# Sequence changes in a minibinder against U-box domain-containing protein 4

The target was U-box domain-containing protein 4 from Mesangiospermae.

Target sequence: MKSLIYVLKKGTETSKQNAACALLSLTLVEENKTSIRASRAIPPLVSLLLNGSSRGKNDALTTLYKLCSLRQNKERAMSAGAVKPLVKLVAEQGSSMAEKTMVVLNNLVGIQEGKDTIVEEGGIAALVEAIDGSINGKEFAVLTLLQLCVDSIRNIGFLVRGDGIPPLVALSQTGSVRVKHKVSQIKPHFFCE

Starting binder sequence: MTREEYRRLRRRIDEAADDGSMVNAARLLEILIQVVSEPDDPYARELRDYAADILFRWAEEGR

Computed backbone of the complex, before any changes:
């Protein structure tokens, strides 16, 4: 573990990519102890996500995708500044990484600090733009928007101002059965509260 | 949309703008969802902007 983290911090671009792949391979053996010990690799993985080549970004994203299933690692990723490069990647239409990126953002939105940071980085506008994409991942964009808005009048304001309502209605009519179901959950259905 | 429809929907928004509760925010969203038009419809755009201004005002006042 220490050697992989050292290479992620100090290695060449190729060595960082190989270290990210090696770390992913260790976590796919599915040991909770490996994922806990990998928490110290999260800051250099976030740096690779931000600053790496397309391959380096993809390798870092895939490894973070696996590691962020643990709450400790979600919190570490946010503290390392992961939200900014993730929102940027969502905004890049046609990116092959967009689906994984939206899954990672949906994991982070489960934490209040994650909600606040995603909004601060312009994530609502980026997620609304992602809904117009043709690739898988729209359900995660819808879920993330739902969680941002559920208890926040301010975030509802951002959704409305960002023209988020028309594309969500369009998805409720033309999207897959799973996407249509998720979109139908945006409107509160009860009036007694 | 027609100007008559715009006036009716604006009145409904004004009626929902009593206070900055999540119940009234949900009523604003319900109105906007029911009135989906082409993205370039100027009346529909104006209603969305008006509702957003109300929501932001509530966020500043109601906390």
């Amino acid at each position: 573990m220490k050697s992989l983290i050292y290479v992620l911090k100090k290695g060449t671009e190729t060595s960082k990519q190989n270290a990210a792949c090696a770390l992913l391979s260790l976590t796919l053996v599915e040991e909770n102890k490996t994922s806990i010990r990998a928490s110290r690799a999260i800051p250099p993985l976030v740096s690779l996500l931000l600053n790496g080549s397309s391959r380096g970004k993809n390798d870092a994203l895939t490894t973070l995708y696996k590691l962020c299933s643990l709450r400790q690692n979600k919190e570490r990723a946010m503290s390392a500044g992961a939200v900014k490069p993730l929102v940027k990647l969502v905004a890049e239409q046609g990116s092959s990484m967009a689906e994984k990126t939206m899954v990672v953002l949906n994991n982070l939105v489960g934490i209040q600090e994650g909600k606040d940071t995603i909004v601060e980085e312009g994530g609502i506008a980026a997620l609304v733009e992602a809904i117009d994409g043709s690739i898988n991942g729209k359900e995660f964009a819808v879920l993330t928007l739902l969680q941002l808005c559920v208890d926040s009048i301010r975030n509802i304001g951002f959704l409305v101002r960002g023209d988020g309502i028309p594309p969500l209605v369009a998805l409720s009519q033309t999207g897959s059965v799973r996407v249509k179901h998720k979109v139908s959950q945006i409107k509160p259905h009860f009036f007694c509260e | 949309m027609t100007r008559e429809e715009y006036r009716r929907l604006r009145r409904r928004i004004d009626e929902a703008a009593d206070d900055g509760s999540m119940v009234n925010a949900a009523r604003l969203l319900e109105i906007l969802i029911q009135v989906v038009s082409e993205p370039d419809d100027p009346y529909a755009r104006e209603l969305r902007d008006y509702a957003a201004d109300i929501l932001f005002r509530w966020a500043e006042e109601g906390r």

All structures and shifts in binding were computational predictions, and none was checked by experiment.

## 1. M22S+R48H

For the M22S+R48H mutant, predicted binding strength fell sharply relative to the starting design, which remained the incumbent. Binder M22, in helix 2, had rested against target D151 and I153. Binder R48, in helix 3, had formed a salt bridge with target D163 and contacted target P166. The mutant could not be placed reliably; losing either the long nonpolar side chain or the positive charge may have been responsible.

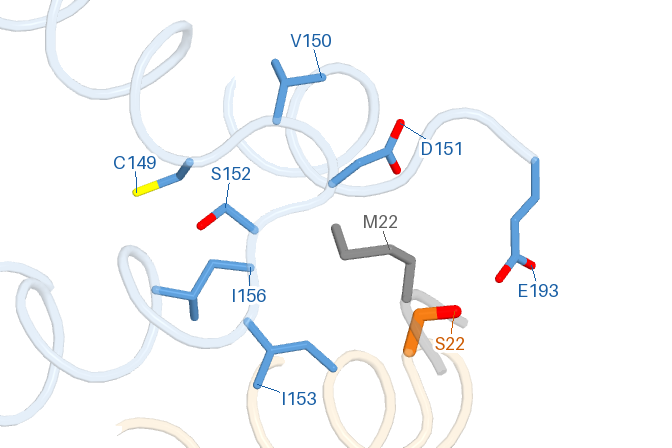
M22S near target D151, I153 and I156, with the old side chain in gray, the new one in orange and target residues in blue. Dashes in these pictures mark polar contacts in a single prediction; only those that persist from model to model count as bonds in the text.

## 2. D53I

The D53I mutant showed greatly reduced predicted binding and was discarded. Binder D53, in helix 3, had formed a salt bridge with target R161, which isoleucine cannot do. No dependable binding mode emerged, suggesting that an acidic partner for this arginine mattered.

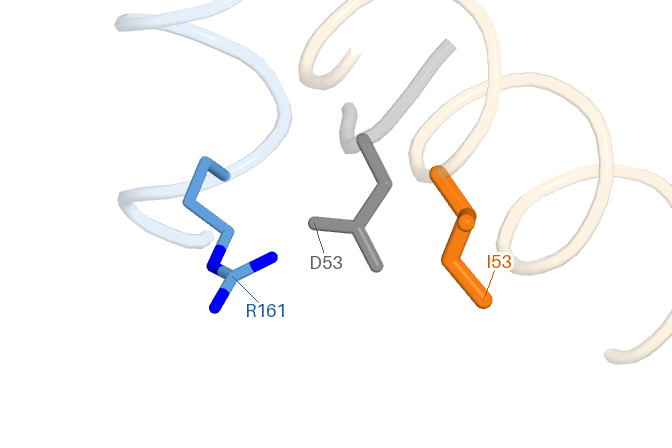
D53I beside target R161.

## 3. E30W+V36I

Per the model, E30W+V36I probably lowered affinity substantially, and the incumbent stood. In binder helix 2, E30 had paired with the charge of target K187, while V36 had lain against target V169. The mutant's placement was uncertain, and loss of the salt bridge could not be separated from added bulk at either position.

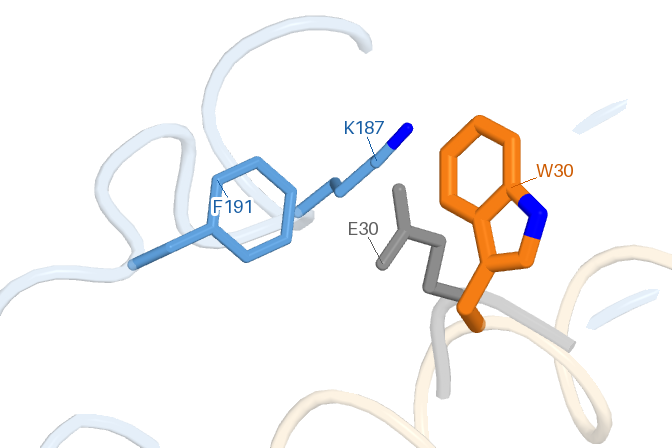
E30W overlaid on the earlier pose, with target K187 and F191.

## 4. L29E+V36M

For the L29E+V36M mutant, computed binding strength shrank, and neither change was kept. Binder L29 and V36, both in helix 2, had contacted target I156 and V169, respectively. A carboxylate would be costly to bury against isoleucine, but the methionine may also have contributed, and no reliable complex was obtained.

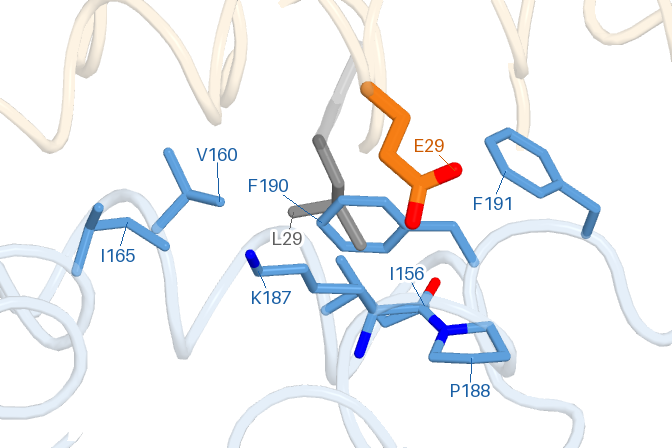
L29E among target I156, V160, I165 and F191.

## 5. R48Q

The R48Q mutant showed reduced binding in the prediction and was set aside. Binder R48 had bridged to target D163 and leaned on target P166, whereas glutamine only grazed the proline. The shorter, neutral side chain apparently replaced neither the charge nor the reach of arginine.

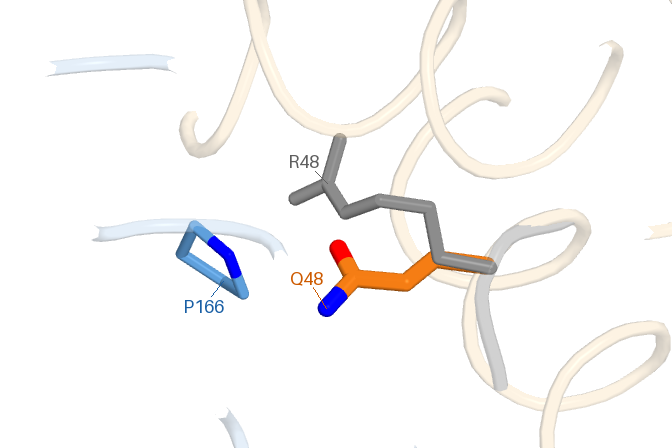
R48Q beside target P166, with the old binder overlaid on the new pose.

## 6. G20P

Per the model, G20P probably boosted affinity, and this mutant became the incumbent. Binder G20, in a loop, had just brushed target I153, and proline made no lasting contact. Elsewhere, binder M22 traded target I153 for S152 and C192, binder V23 also reached target C192, and binder F56 lost target F158. The benefit therefore seemed indirect, perhaps arising from a restricted loop conformation that repositioned helix 2.

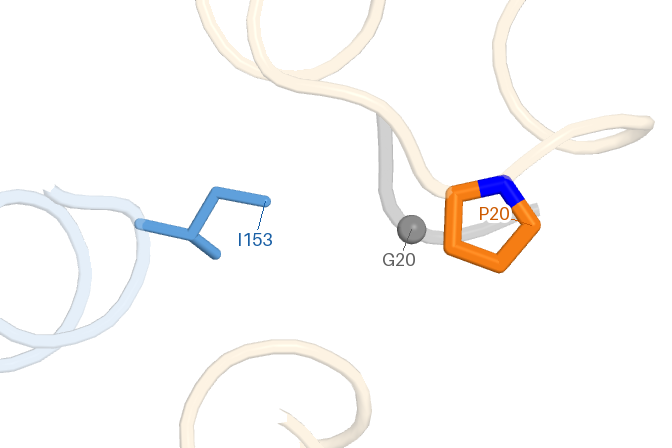
G20P near target I153.

## 7. P20R+I31V

For the P20R+I31V mutant, predicted binding strength grew, and both changes were carried forward. Unlike proline, binder R20 settled against target I153, plausibly through the aliphatic part of its side chain. Binder position 31, in helix 2, had no persistent target contact before or after. The arginine offered the more visible explanation, but neither change was tested alone.

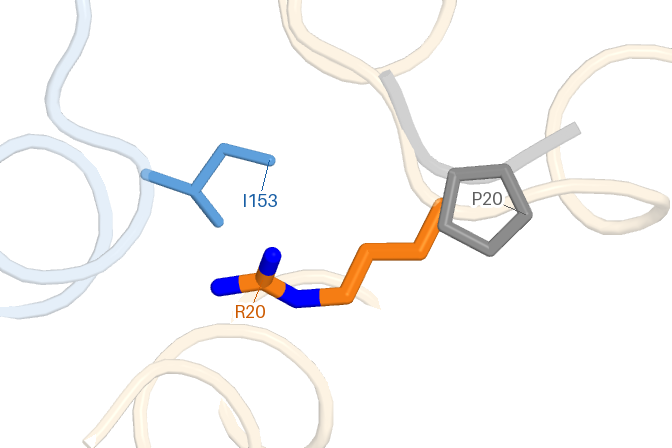
P20R near target I153.

## 8. A59F

The A59F mutant showed much weaker modelled binding and was not retained. Binder A59, in helix 3, had sat against target R154, and the mutant had no well-defined placement. A site close enough for a methyl group to touch the target may have left little room for an aromatic ring.

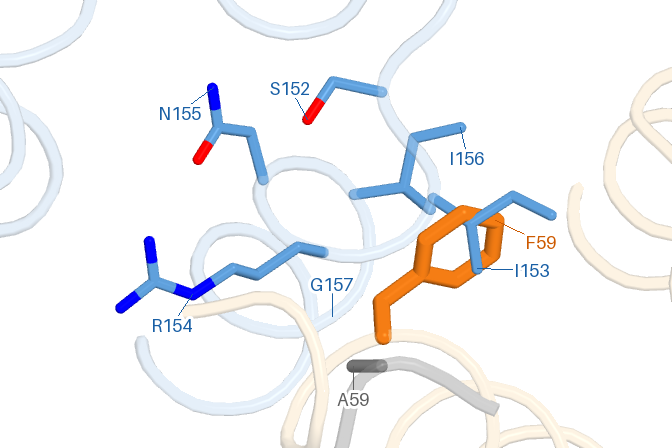
A59F overlaid on the earlier pose, with target I153, R154 and G157.

## 9. I33V+A59F

Per the model, I33V+A59F probably lowered affinity markedly, leaving the incumbent in place. Binder I33, in helix 2, had contacted target V169, and binder A59 had contacted target R154. New contacts could not be assigned with confidence. A59F alone had already caused a large predicted loss, so the effect of shortening residue 33 was unresolved.

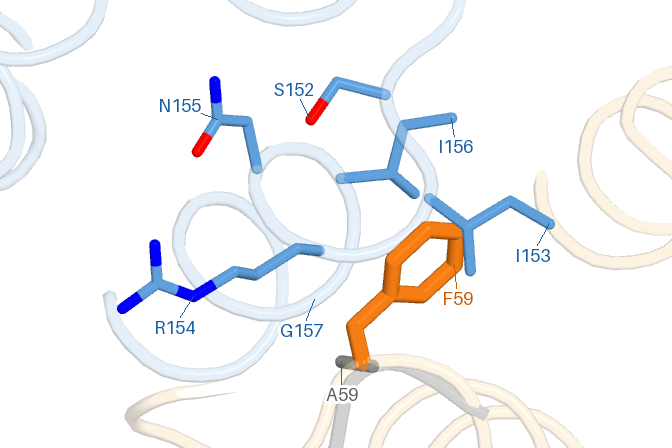
A59F from the double mutant, overlaid on the earlier pose near target I153, R154 and G157.

## 10. F56I+E60D

For the F56I+E60D mutant, computed binding strength increased, making it the incumbent. In binder helix 3, I56 kept the contacts that phenylalanine had made with target V160 and R161. Binder D60 formed a salt bridge with that arginine, which E60 had only skimmed. Binder L32, W58 and A59 gained contacts with target I165, I153 and G157, respectively, while binder A25 lost its packing against target I153. The smaller side chains may have let the helix sit closer, although their separate contributions were unknown.

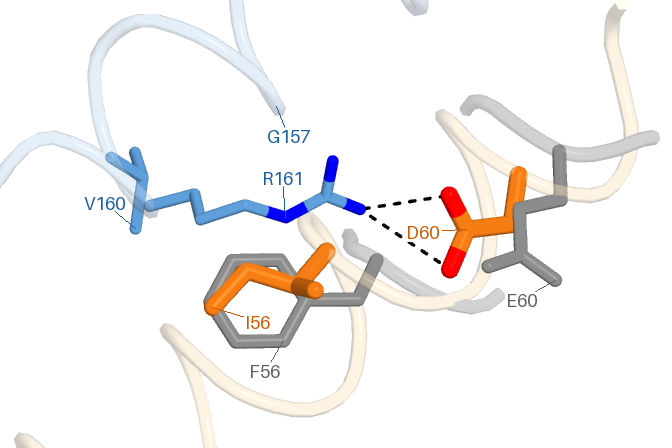
F56I+E60D with target G157, V160 and R161.

## 11. A26R+A59F

The A26R+A59F mutant showed strongly reduced predicted binding and was dropped. Binder A26, in helix 2, had touched target P188; arginine instead made a hydrogen bond to the backbone of target V150 and a salt bridge with target D151. Binder F59 kept alanine's contacts with target R154, G157 and F158 and added R161. Binder L29 and I33 also gained target F190 and F191, respectively. These added contacts did not explain the loss, which matched the earlier A59F results.

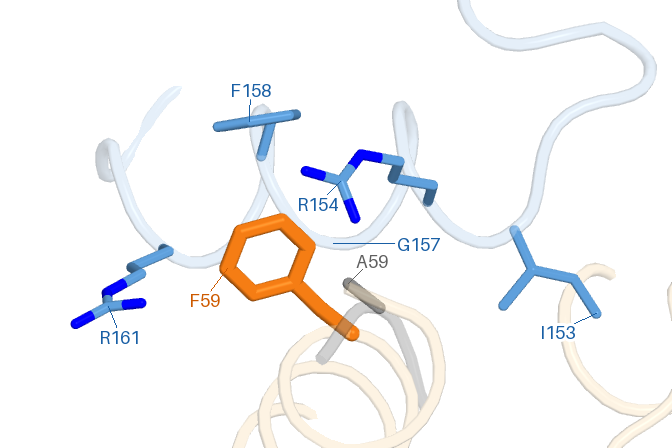
A59F among target R154, G157, F158 and R161.

## 12. E30G+A59F

Per the model, E30G+A59F probably cut affinity severely, and neither change was adopted. Binder E30 had rested on target P188, and binder A59 on target R154, G157 and F158. No trustworthy arrangement was found for the mutant. Glycine removed a side chain and may have loosened helix 2, but the phenylalanine could have accounted for the result by itself.

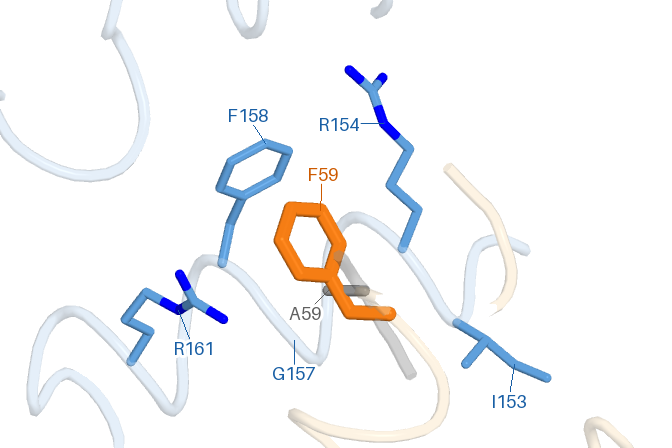
A59F with target I153, R154, G157 and F158.

## 13. A59L+R63I

For the A59L+R63I mutant, predicted binding strength dropped steeply, and the incumbent was kept. The binder adopted a different pose, in which residue 59 left target R154, G157 and F158 for L146, Q147 and V150. At the binder's terminal loop position, R63 had lightly touched target R154, whereas I63 lay against target L143. The new nonpolar side chains may have suited the original site poorly.

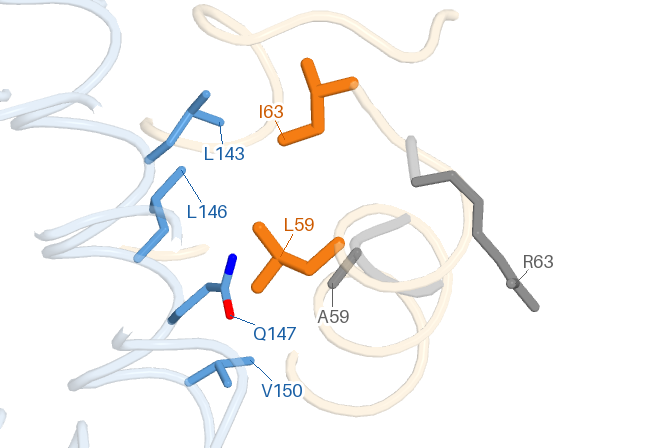
A59L+R63I with target L143, L146, Q147 and V150, and the old binder overlaid on the new pose.

## 14. A59F

The A59F mutant, now made with binder I56 and D60 present, showed far weaker computed binding and was rejected. Alanine had nestled against target R154, G157 and F158, while the mutant could not be positioned reliably. The smaller neighbours in helix 3 had apparently not made room for the ring.

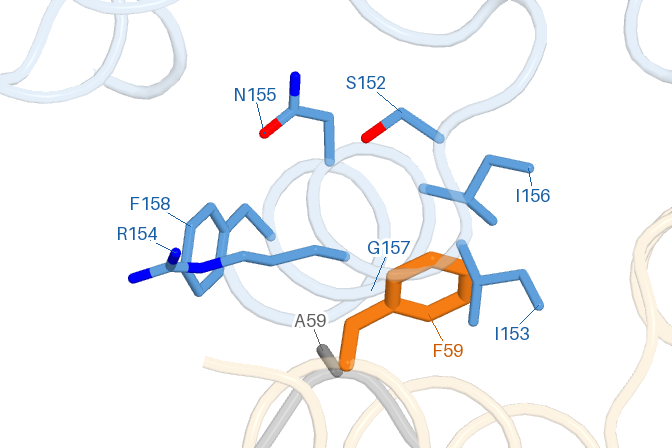
A59F overlaid on the earlier pose, with target R154, G157 and F158.

## 15. A25Y+A59V

Per the model, A25Y+A59V probably lowered affinity greatly, so the incumbent remained. Binder A25, in helix 2, had made only glancing contact with target I153 and I156, while binder A59 had lain against target R154, G157 and F158. The mutant's binding mode was uncertain. Even valine may have been too bulky at position 59, but crowding by the tyrosine was also possible.

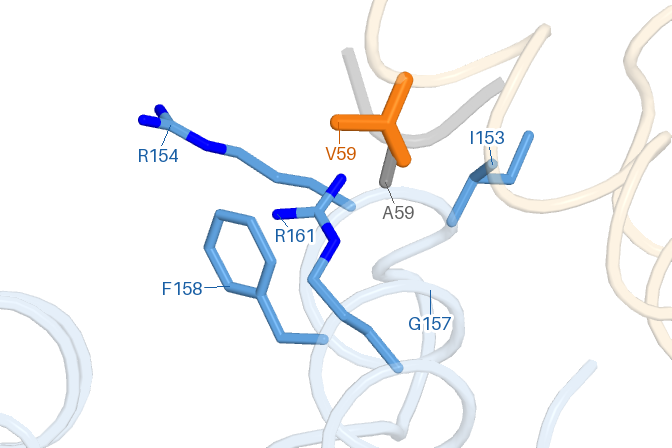
A59V overlaid on the earlier pose, with target R154, G157 and F158.

## 16. R20N+L29F

For the R20N+L29F mutant, modelled binding strength declined, and the changes were discarded. Binder N20 scarcely reached target I153, on which arginine had rested. Binder F29 kept leucine's contacts with target I156 and F191 and added L159, I165 and I186. Binder A25 and A26 gained target I153 and F191, respectively, but binder M22 and W58 lost target I153, and binder L32 lost target I165. The ring may have displaced neighbouring packing, or the shorter residue 20 may have been responsible.

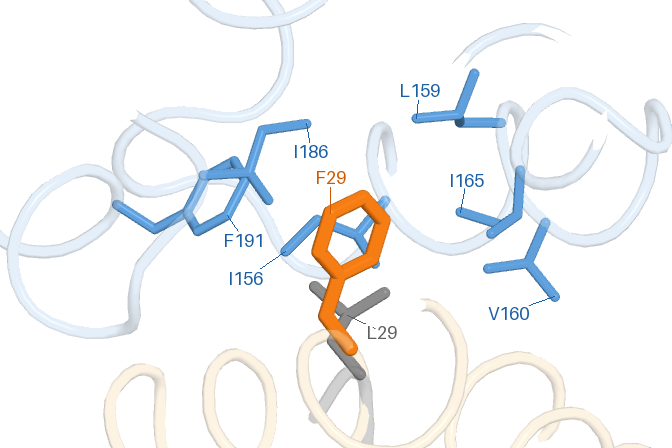
L29F among target I156, L159, I165, I186 and F191.

## 17. M22L+R63Q

The M22L+R63Q mutant showed essentially unchanged predicted binding and did not replace the incumbent. Binder L22 kept methionine's contacts with target D151 and I153 but lost S152, I156 and F191. Binder Q63 gave up arginine's marginal contact with target R154. A new contact between binder A26 and target F191 may have partly compensated.

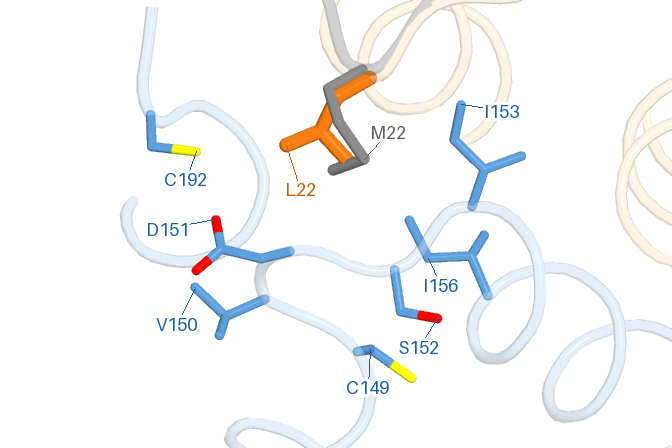
M22L near target D151, S152, I153 and I156.

## Final design and interface preferences

The best design was mutant 10, which carried G20R+I31V+F56I+E60D relative to the starting design and was predicted to bind far better than it.

Final binder sequence: MTREEYRRLRRRIDEAADDRSMVNAARLLEVLIQVVSEPDDPYARELRDYAADILIRWADEGR

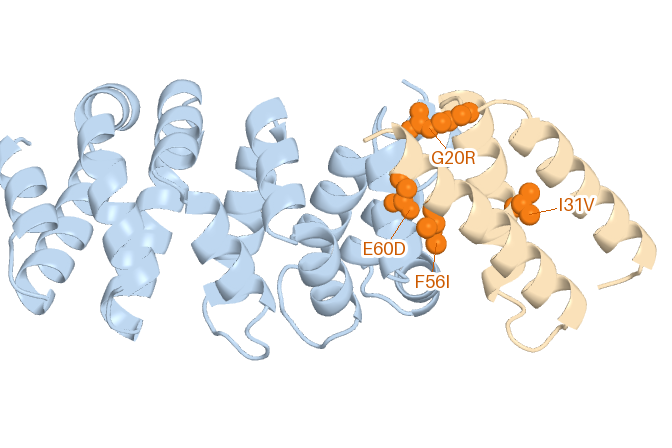
The final complex, with the target in pale blue, the binder in pale orange and side chains that differ from the start as orange spheres.

The predictions favored a largely nonpolar binder face spanning helices 2 and 3. Binder M22, L29, L55 and W58 covered the patch around target I153 and I156, while binder L32, I33, V36 and I56 covered target V160, I165, P166 and V169. Binder A26 and E30 lay against target P188. At the edges, the preferred combination placed a long side chain, binder R20, against target I153, and an acid, binder D60, opposite target R161. Leucine appeared tolerable at binder position 22.

The most consistent preference was for alanine at binder position 59, facing target R154, G157 and F158. Every mutant with a larger residue there was predicted to bind far worse, although only phenylalanine was tested alone. In the starting design, the predictions also disfavored removing the salt bridges of binder R48 and D53. Paired changes argued more tentatively against serine at binder position 22, a charged or aromatic residue at 29, and tryptophan at 30. Overall, the predictions favored closely fitting aliphatic side chains with complementary charges nearby, and extra contacts from bulkier residues were no assurance of improvement.